The binder covered a patch of strands, neighbouring loops and a short stretch of helix on the target, a DUF111 family protein from Chloroflexota, of which this sequence may be one domain. The binder was a 70-residue minibinder.

Target sequence: MTGWGHANIEADPGALVRRATQGDADPERILLVVRRVEDGAILLARWPDAPQPMLLSLDTPHPDEGFEDGIARVLRARFSVIAHTPRLHAERLPVRMRHQVKGSDTTGFLRVAAVEVSGEPAPDGALAGIDALPAHEAARALSTDLERRALALGLDLLG

Starting binder sequence: MKFLKEYEFNGRTVRVYESAGGFLRFEYADDGRLLTEEEVEEFLENVEDDDLDDFFWEFDEKNKMIRIIR

A model of the two together, with the target as the first chain:
Amino acid sequence: MTGWGHANIEADPGALVRRATQGDADPERILLVVRRVEDGAILLARWPDAPQPMLLSLDTPHPDEGFEDGIARVLRARFSVIAHTPRLHAERLPVRMRHQVKGSDTTGFLRVAAVEVSGEPAPDGALAGIDALPAHEAARALSTDLERRALALGLDLLG
Amino acid sequence: MKFLKEYEFNGRTVRVYESAGGFLRFEYADDGRLLTEEEVEEFLENVEDDDLDDFFWEFDEKNKMIRIIR
């Protein structure tokens, strides 16, 4: 019996480690808005068999890995780019949540971080590619209103 | 997309498929119709599977799928 999102869990080793570890704080999901300094393009991940490109995400970092270090690790691993100092938006986005335990609250919250990167993006072995798009094209390429809202918040941070 | 599993839902069988990026497609096995957003929400609230974890999700209107955000 396997849980849904198994392939995504295996592609994010940090998420697997936090899931298996006792005593971790409740994970806080962060959506990443990534802008390349060289031309202002928004970088989106293209996963195998996915119908649309996506923003990368990051679980709340492990206690010995700060939020900034976690973002840098993910971006180096997934996109082979060098992250500059990220900014975290104060607004939390409501998102629907499925709980294993019935009767639990079905609303969770995401945060949005924005980060500029330098370097020529290259996908790791798990990705099918990376789209580098002007912001308005990135908005049209994203598949959900949630991600489009996240992009808007990230762009607000970056100015 | 990769077939994951079938579930019983409101007297019908639902087939679940997944991509590597966490997109999930839900269709009725008997006629191939994709579940609507409302049907997916009800399904996710009621599905019983001890191996499923908690997850955040959003509905993709264009593709009639959900995106899991872990």

All structures and binding outcomes here were predicted computationally, and none was measured. Each trial mutated the best binder so far, called the reference, and was compared with it.

## Trial 1

Asp54 to Leu, Phe59 to Met and Asp60 to Glu together ranked far worse than the starting design, and no reliable pose emerged. Loop residue Asp54 had hydrogen-bonded to the target's His99 and Gln100 backbone, which a leucine side chain cannot do. On strand 4, Asp60 had bonded to target Ser143, while Phe59 had only grazed the target. Lost polar contacts may have been responsible.

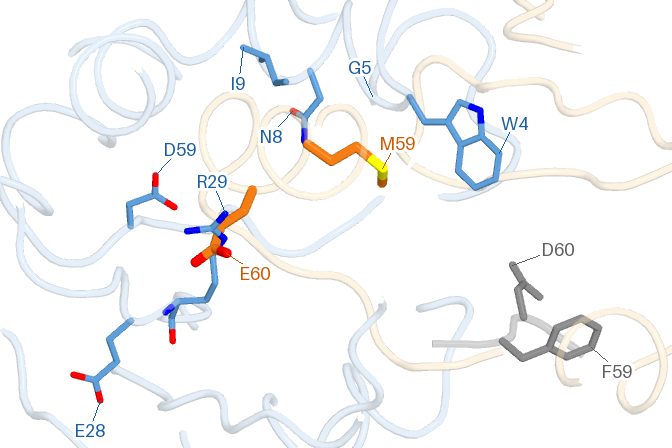
Asp60 to Glu and Phe59 to Met, laid onto the earlier pose with target Trp4, Arg29 and Asp59 drawn; old side chains are gray, new ones orange and target residues blue. These views use one predicted model apiece and draw its polar contacts as dashes; the text counts only contacts that most of the models share.

## Trial 2

Asp50 to Pro was predicted to bind better and became the reference. This loop position went from brushing target Gln100 to making a backbone hydrogen bond with it, and the binder's Arg70 gained contact with target His6. Proline may have stiffened the loop in a useful shape.

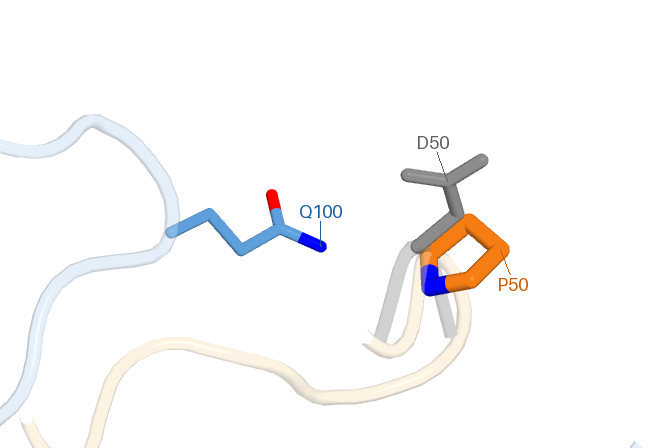
Asp50 to Pro, with target Gln100.

## Trial 3

With Ala20 to Glu, predicted affinity was lower. The loop residue still lay against target Pro48 but lost its backbone hydrogen bond to it. A larger, charged side chain probably suited this turn poorly, close as it was to the target's acidic Asp49.

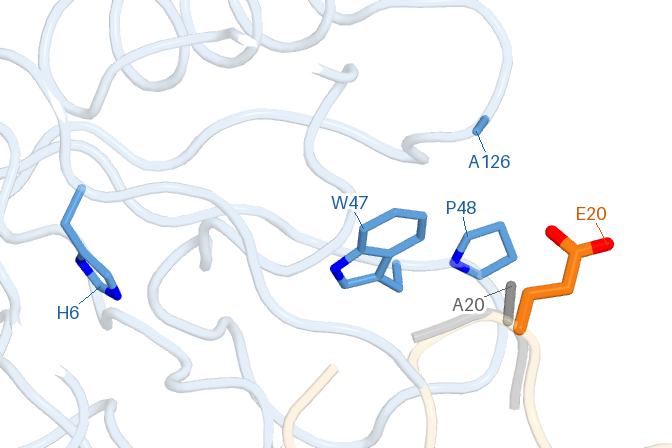
Ala20 to Glu, with target Trp47 and Pro48.

## Trial 4

Lys5 to Phe, Leu44 to Gly, Glu58 to Asp and Met65 to Ile were predicted to be severely damaging, and the binder could not be placed with confidence. Leu44 in the helix had contacted target Trp4 and Arg98, and glycine could have both removed packing and loosened the helix. Glu58 had paired with target Arg96 and Met65 had rested on target Pro51, whereas Lys5 had no stable partner. No single cause could be separated.

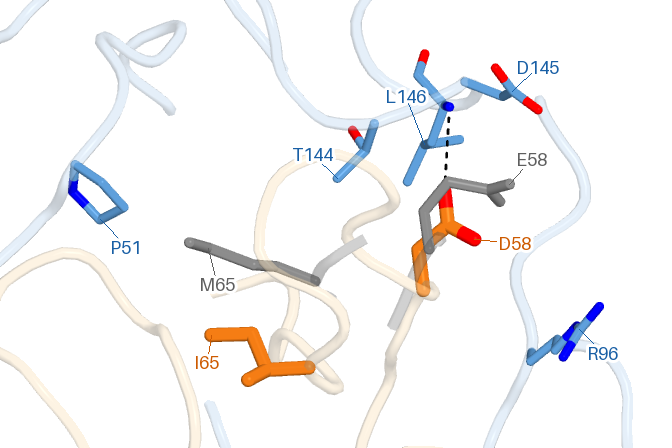
Glu58 to Asp and Met65 to Ile, with target Pro51, Arg96 and Leu146.

## Trial 5

Phe23 to Tyr, Asn46 to Glu and Asp53 to Gly strengthened the modelled interaction, and all were carried forward. On strand 3, Tyr23 kept its ring against target Pro51 and Met54 and added a hydrogen bond to Ser143, as its hydroxyl allows. Gly53 in the loop gained a backbone bond to target Arg98, while helix position 46 remained marginal. The pose shifted, and binder strand 1 lost packing on target Trp4. The gain belonged to the set as a whole.

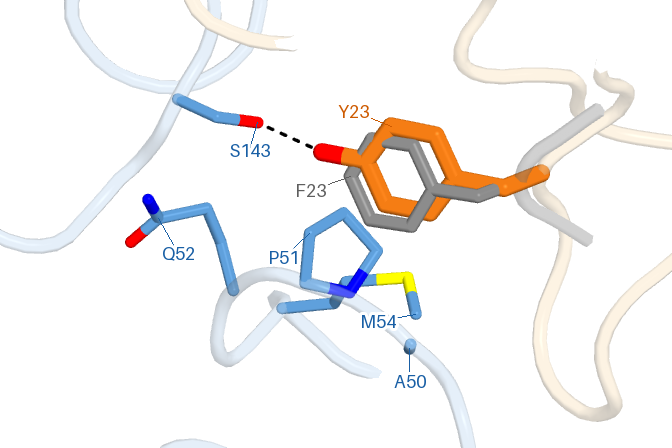
Phe23 to Tyr, with target Pro51, Met54 and Ser143.

## Trial 6

Asp54 to Asn was predicted to be tolerated, leaving the reference unchanged. The amide kept the loop's hydrogen bond to the target's Gln100 backbone and also lay against His99. Hydrogen bonding therefore seemed to matter more here than negative charge.

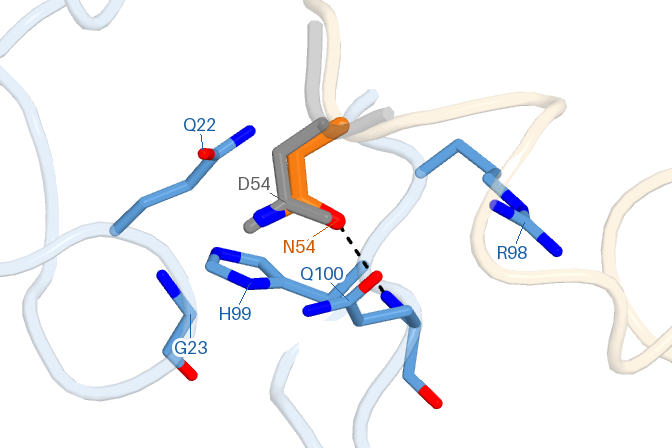
Asp54 to Asn, with target His99 and Gln100.

## Trial 7

Glu37 to Ser, Phe55 to Arg, Glu58 to Trp and Asp60 to Gln were predicted to bind much worse, with no dependable pose. Serine removed the charge that had paired the helix with target Arg96. On strand 4, Phe55 had packed against target Arg98, where another arginine could be repelled. Positions 58 and 60, which had contacted the target's Ser143 to Leu146 stretch, also grew. Any of these could have contributed.

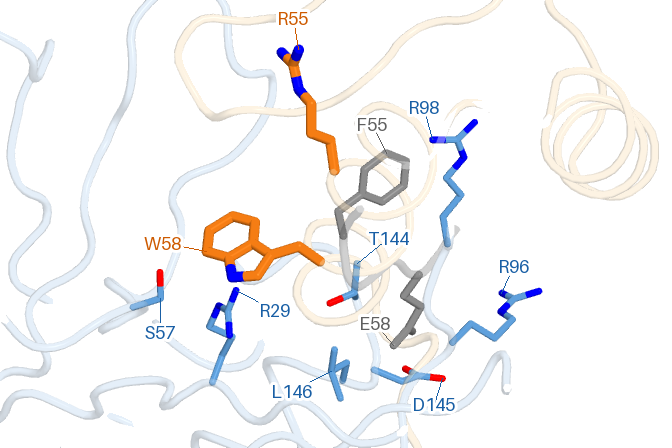
Glu58 to Trp and Phe55 to Arg, laid onto the earlier pose with target Arg98, Thr144 and Leu146.

## Trial 8

Asp49 to Glu ranked about the same and was not kept. Either acid at this loop position only skimmed target Arg98 and Gln100, so the extra length apparently offered nothing.

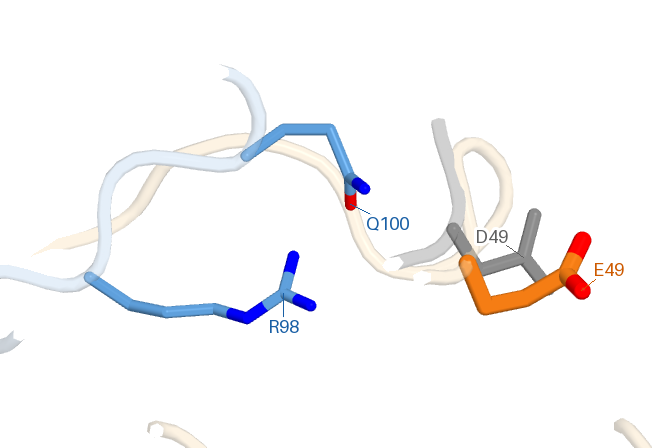
Asp49 to Glu, with target Arg98 and Gln100.

## Trial 9

Glu58 to Tyr left predicted affinity essentially unchanged and was not adopted. On strand 4, the glutamate had bonded to the target backbone at Asp145 and Leu146, at the cost of lying near Asp145's like charge. Tyrosine instead extended its packing to target Leu110 and bonded to Glu147, but the binder's Arg67 lost packing on Thr144 and Glu147. Gains and losses may have cancelled.

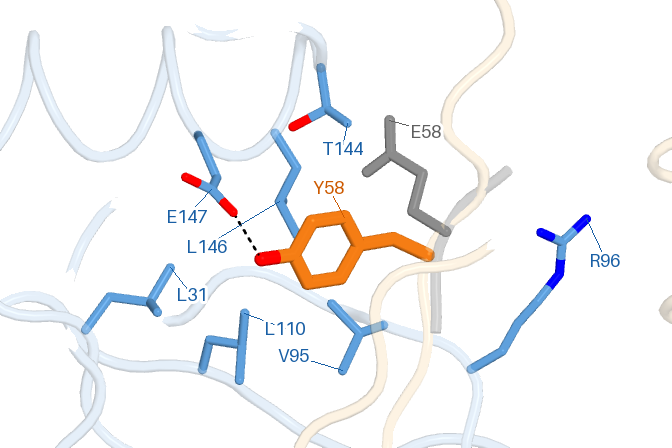
Glu58 to Tyr, with target Leu110, Thr144, Leu146 and Glu147.

## Trial 10

Met1 to Phe weakened the modelled interaction. The N-terminal residue gained packing and a backbone hydrogen bond with target Asp49, yet the binder's Ala20 left target Trp47 and its Glu58 lost its bonds to the target backbone. Those distant losses may have outweighed the local gain.

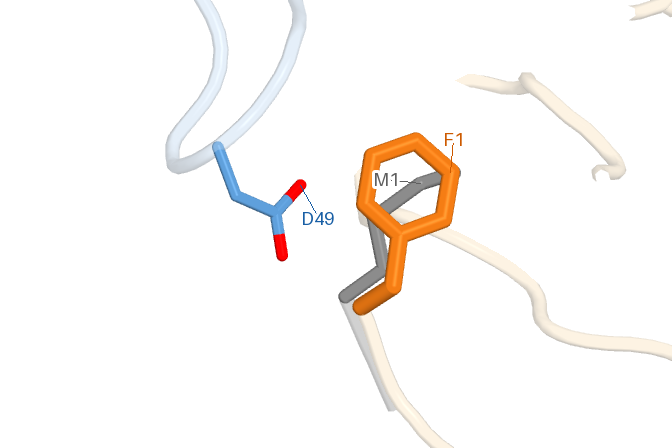
Met1 to Phe, with target Asp49.

## Trial 11

Ala20 to Thr, Leu52 to His and Phe59 to Leu ranked much worse. The pose moved, with loop residue 52 leaving target Arg98 for Gly3 and Trp4. Thr20 still met target Trp47, and position 59 stayed peripheral. The binder also lost Glu37's salt bridge to target Arg96 and Gly53's bond to Arg98, suggesting a weaker hold on that strand.

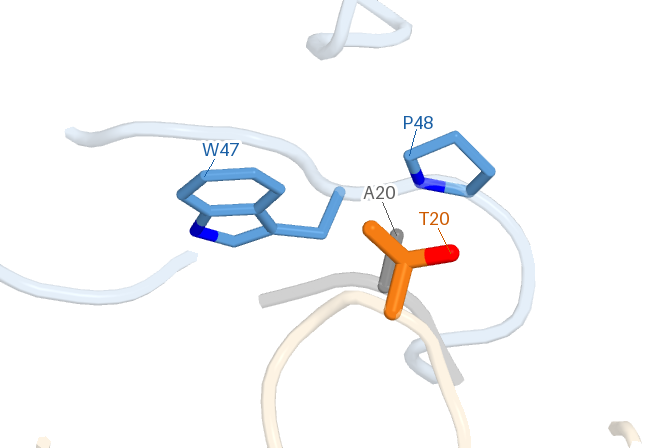
Ala20 to Thr, with target Trp47 and Pro48.

## Trial 12

Met1 to Arg, Ser19 to Tyr, Glu46 to Trp and Glu58 to Gly were predicted to be advantageous, giving a new reference. Arg1 made a backbone bond to target Asp49 and brought a complementary charge. Tyr19 on strand 2 covered target Asp49 and Ala50, as serine had, and Trp46 found no lasting partner. Gly58 gave up most of its contact but removed the acid beside target Asp145.

Charge relief may have helped, although Tyr58 had removed the same acid without benefit. Likewise, Phe1 had made the same backbone bond and ranked worse, so neither feature explained the gain alone.

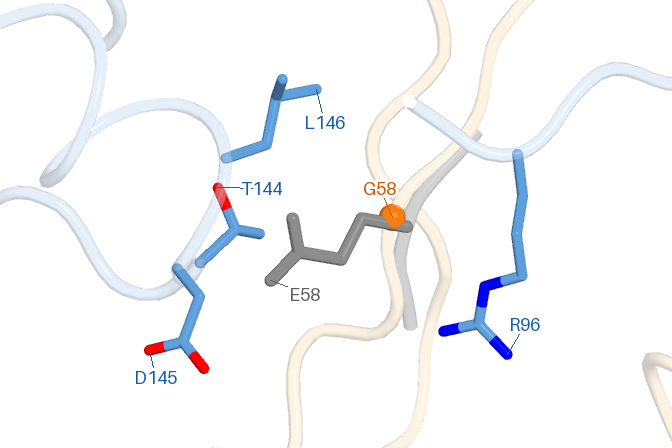
Glu58 to Gly, with target Thr144, Asp145 and Leu146.

## Trial 13

Predicted affinity fell sharply with Gly22 to Ile, Tyr23 to Asn, Phe56 to Lys and Met65 to Tyr. On strand 3, Ile22 gained packing on target Met54, but Asn23 lost the tyrosine's contacts with Pro51 and Ser143. On strand 4, Lys56 put a charge against the target's hydrophobic Val95, Met97 and Leu110. Tyr65 stayed on target Pro51, though the pose shifted. Losing the two well-packed rings was a plausible cause.

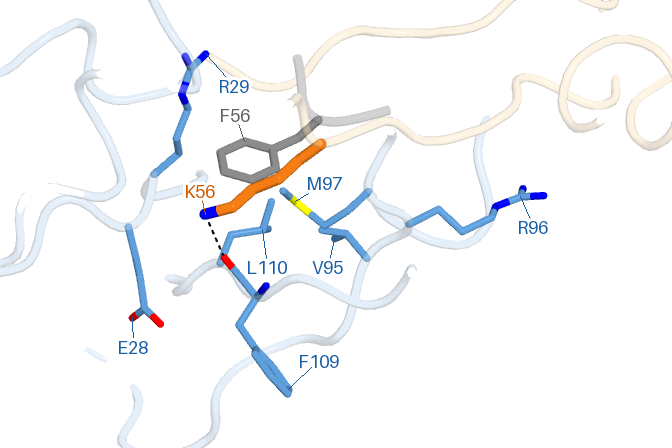
Phe56 to Lys, with the old binder laid onto the new pose and target Val95, Met97 and Leu110 drawn.

## Trial 14

Tyr19 to Met, Glu41 to Gln, Asp49 to His and Asp54 to Phe made the modelled interaction far weaker. Gln41 in the helix lost the salt bridge to target Arg96, and Met19 lost target Ala50. In the loop, His49 met target Gln100, while Phe54 traded its hydrogen bond for packing on target Pro27, Met97 and Arg98. The new packing apparently did not make up for the lost interactions.

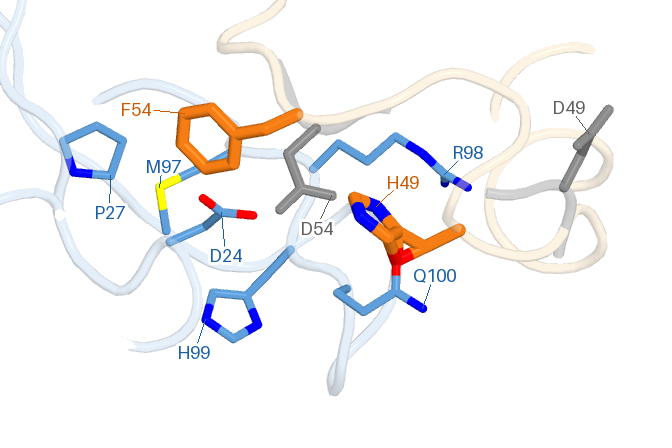
Asp54 to Phe and Asp49 to His, with target Pro27, Met97, Arg98 and Gln100.

## Trial 15

Val47 to Lys was predicted to be neutral and was not retained. This loop residue bonded to target Arg98 through its backbone both before and after, which probably explains why the side chain mattered little.

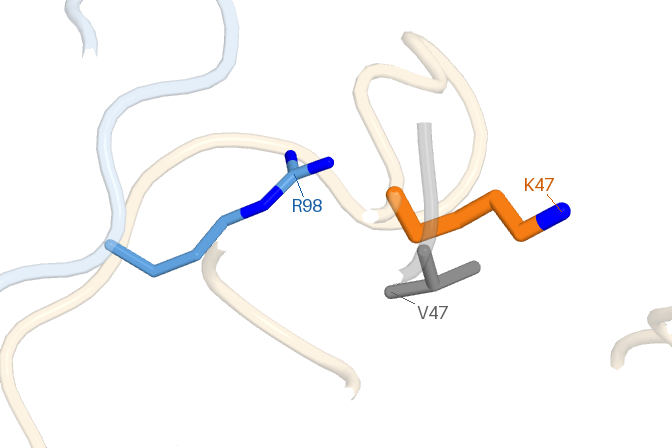
Val47 to Lys, with target Arg98.

## Trial 16

Ala20 to Leu, Pro50 to His, Leu52 to Trp and Phe55 to Gln were predicted to be highly damaging, and no trustworthy pose resulted. Leu52 and Phe55 had both packed against target Arg98, and their replacements were bulkier and more polar, respectively. The set also removed the loop's proline near target Gln100 and enlarged the residue facing Trp47. Their separate effects remained unknown.

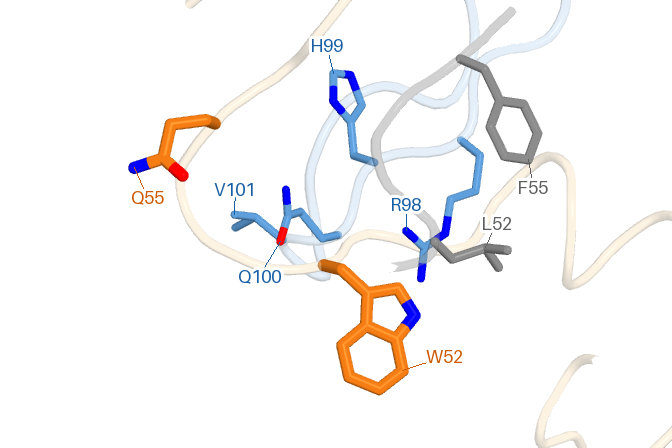
Phe55 to Gln and Leu52 to Trp, laid onto the earlier pose with target Arg98, His99 and Gln100.

## Trial 17

Gly22 to Pro, Glu37 to Gln and Glu41 to Thr were predicted to bind far worse. Both helix salt bridges to target Arg96 disappeared, leaving a hydrogen bond from Thr41. That suggested a need for negative charge, but Pro22, which lost a faint contact with target Met54, could also have distorted strand 3.

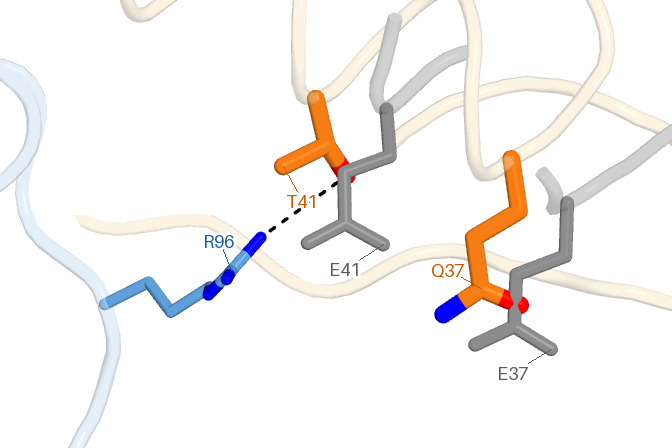
Glu41 to Thr and Glu37 to Gln, with target Arg96.

## Trial 18

Tyr19 to Ser, Glu48 to Pro, Phe56 to Pro and Phe59 to Tyr ranked worse. Pro56 kept most of the phenylalanine's partners except target Gly108, but proline offers less surface and fits strands poorly. Pro48 in the loop lost target Lys102, Ser19 exchanged packing on target Ala50 for a bond to the Asp49 backbone, and Tyr59 stayed at the margin. Reduced packing may have accounted for the decline.

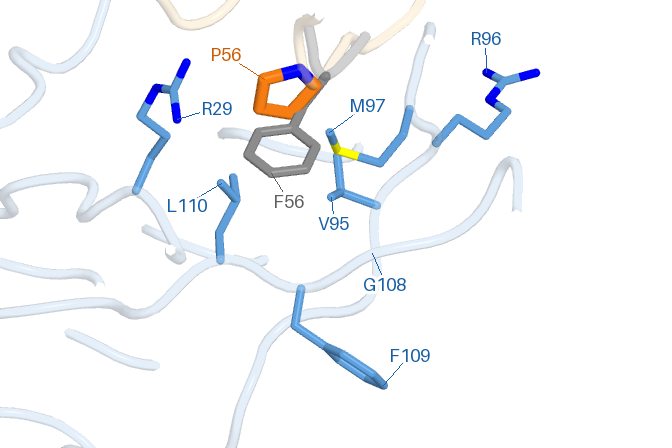
Phe56 to Pro, with target Arg29, Val95, Met97, Gly108 and Leu110.

## Trial 19

Gly53 to Gln made no clear difference to predicted binding and was not kept. Its side chain took over the hydrogen bond to target Arg98 and lay against Gln100, while the binder's Leu52 lost its packing on Arg98. Glycine thus seemed dispensable in this loop position.

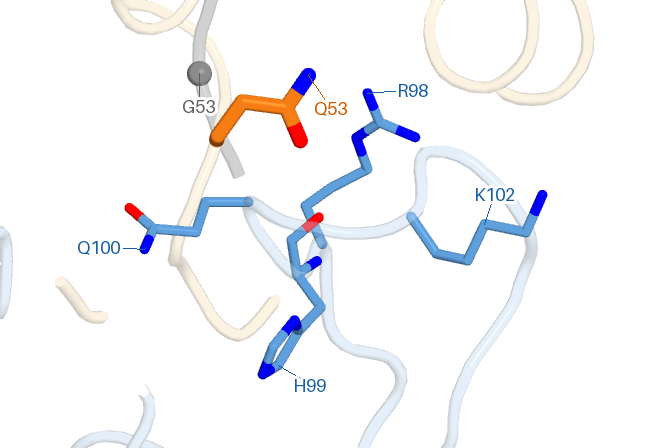
Gly53 to Gln, with target Arg98 and Gln100.

## Final design

The best design was the reference from trial 12, which ranked far better than the start and had a confidently predicted interface. It carried Arg1, Tyr19, Tyr23, Trp46, Pro50, Gly53 and Gly58.

Final binder sequence: RKFLKEYEFNGRTVRVYEYAGGYLRFEYADDGRLLTEEEVEEFLEWVEDPDLGDFFWGFDEKNKMIRIIR

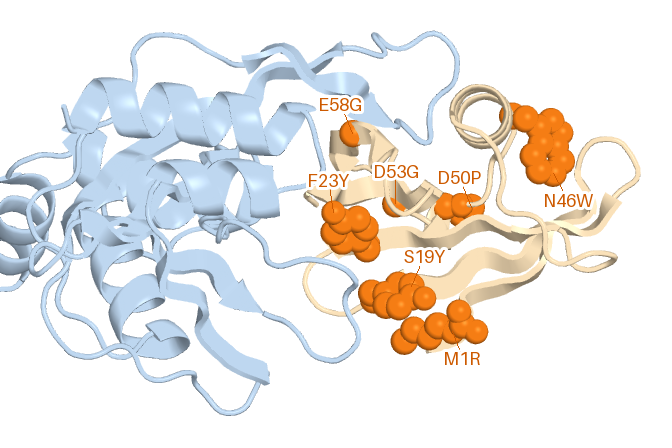
The whole final complex, with the target pale blue, the binder pale orange and side chains that differ from the start as orange spheres.

## What the target wants

The predictions favored a binder strand paired with the target's Arg96 to Arg98 backbone through Phe55 and Trp57, with Phe56 covering target Val95, Met97 and Leu110. They also favored the helix acids Glu37 and Glu41 facing target Arg96, and Leu44 and Leu52 alongside Arg98. Toward the other side, the binder's Tyr23 lay on target Pro51 and Met54, Tyr23 and Asp60 bonded to Ser143, and Arg67 paired with Glu147. Support for these came from the modelled contacts and from mutations made in combination.

Single mutations favored proline at binder position 50 and alanine over glutamate at 20. A small hydrogen-bonding residue, Asp or Asn, suited 54, while 47, 49, 53 and 58 each accepted a substitution. The predictions argued against phenylalanine at position 1 and, less directly, against neutralizing the helix acids, putting positive charge at 55 or 56, or making 54 hydrophobic.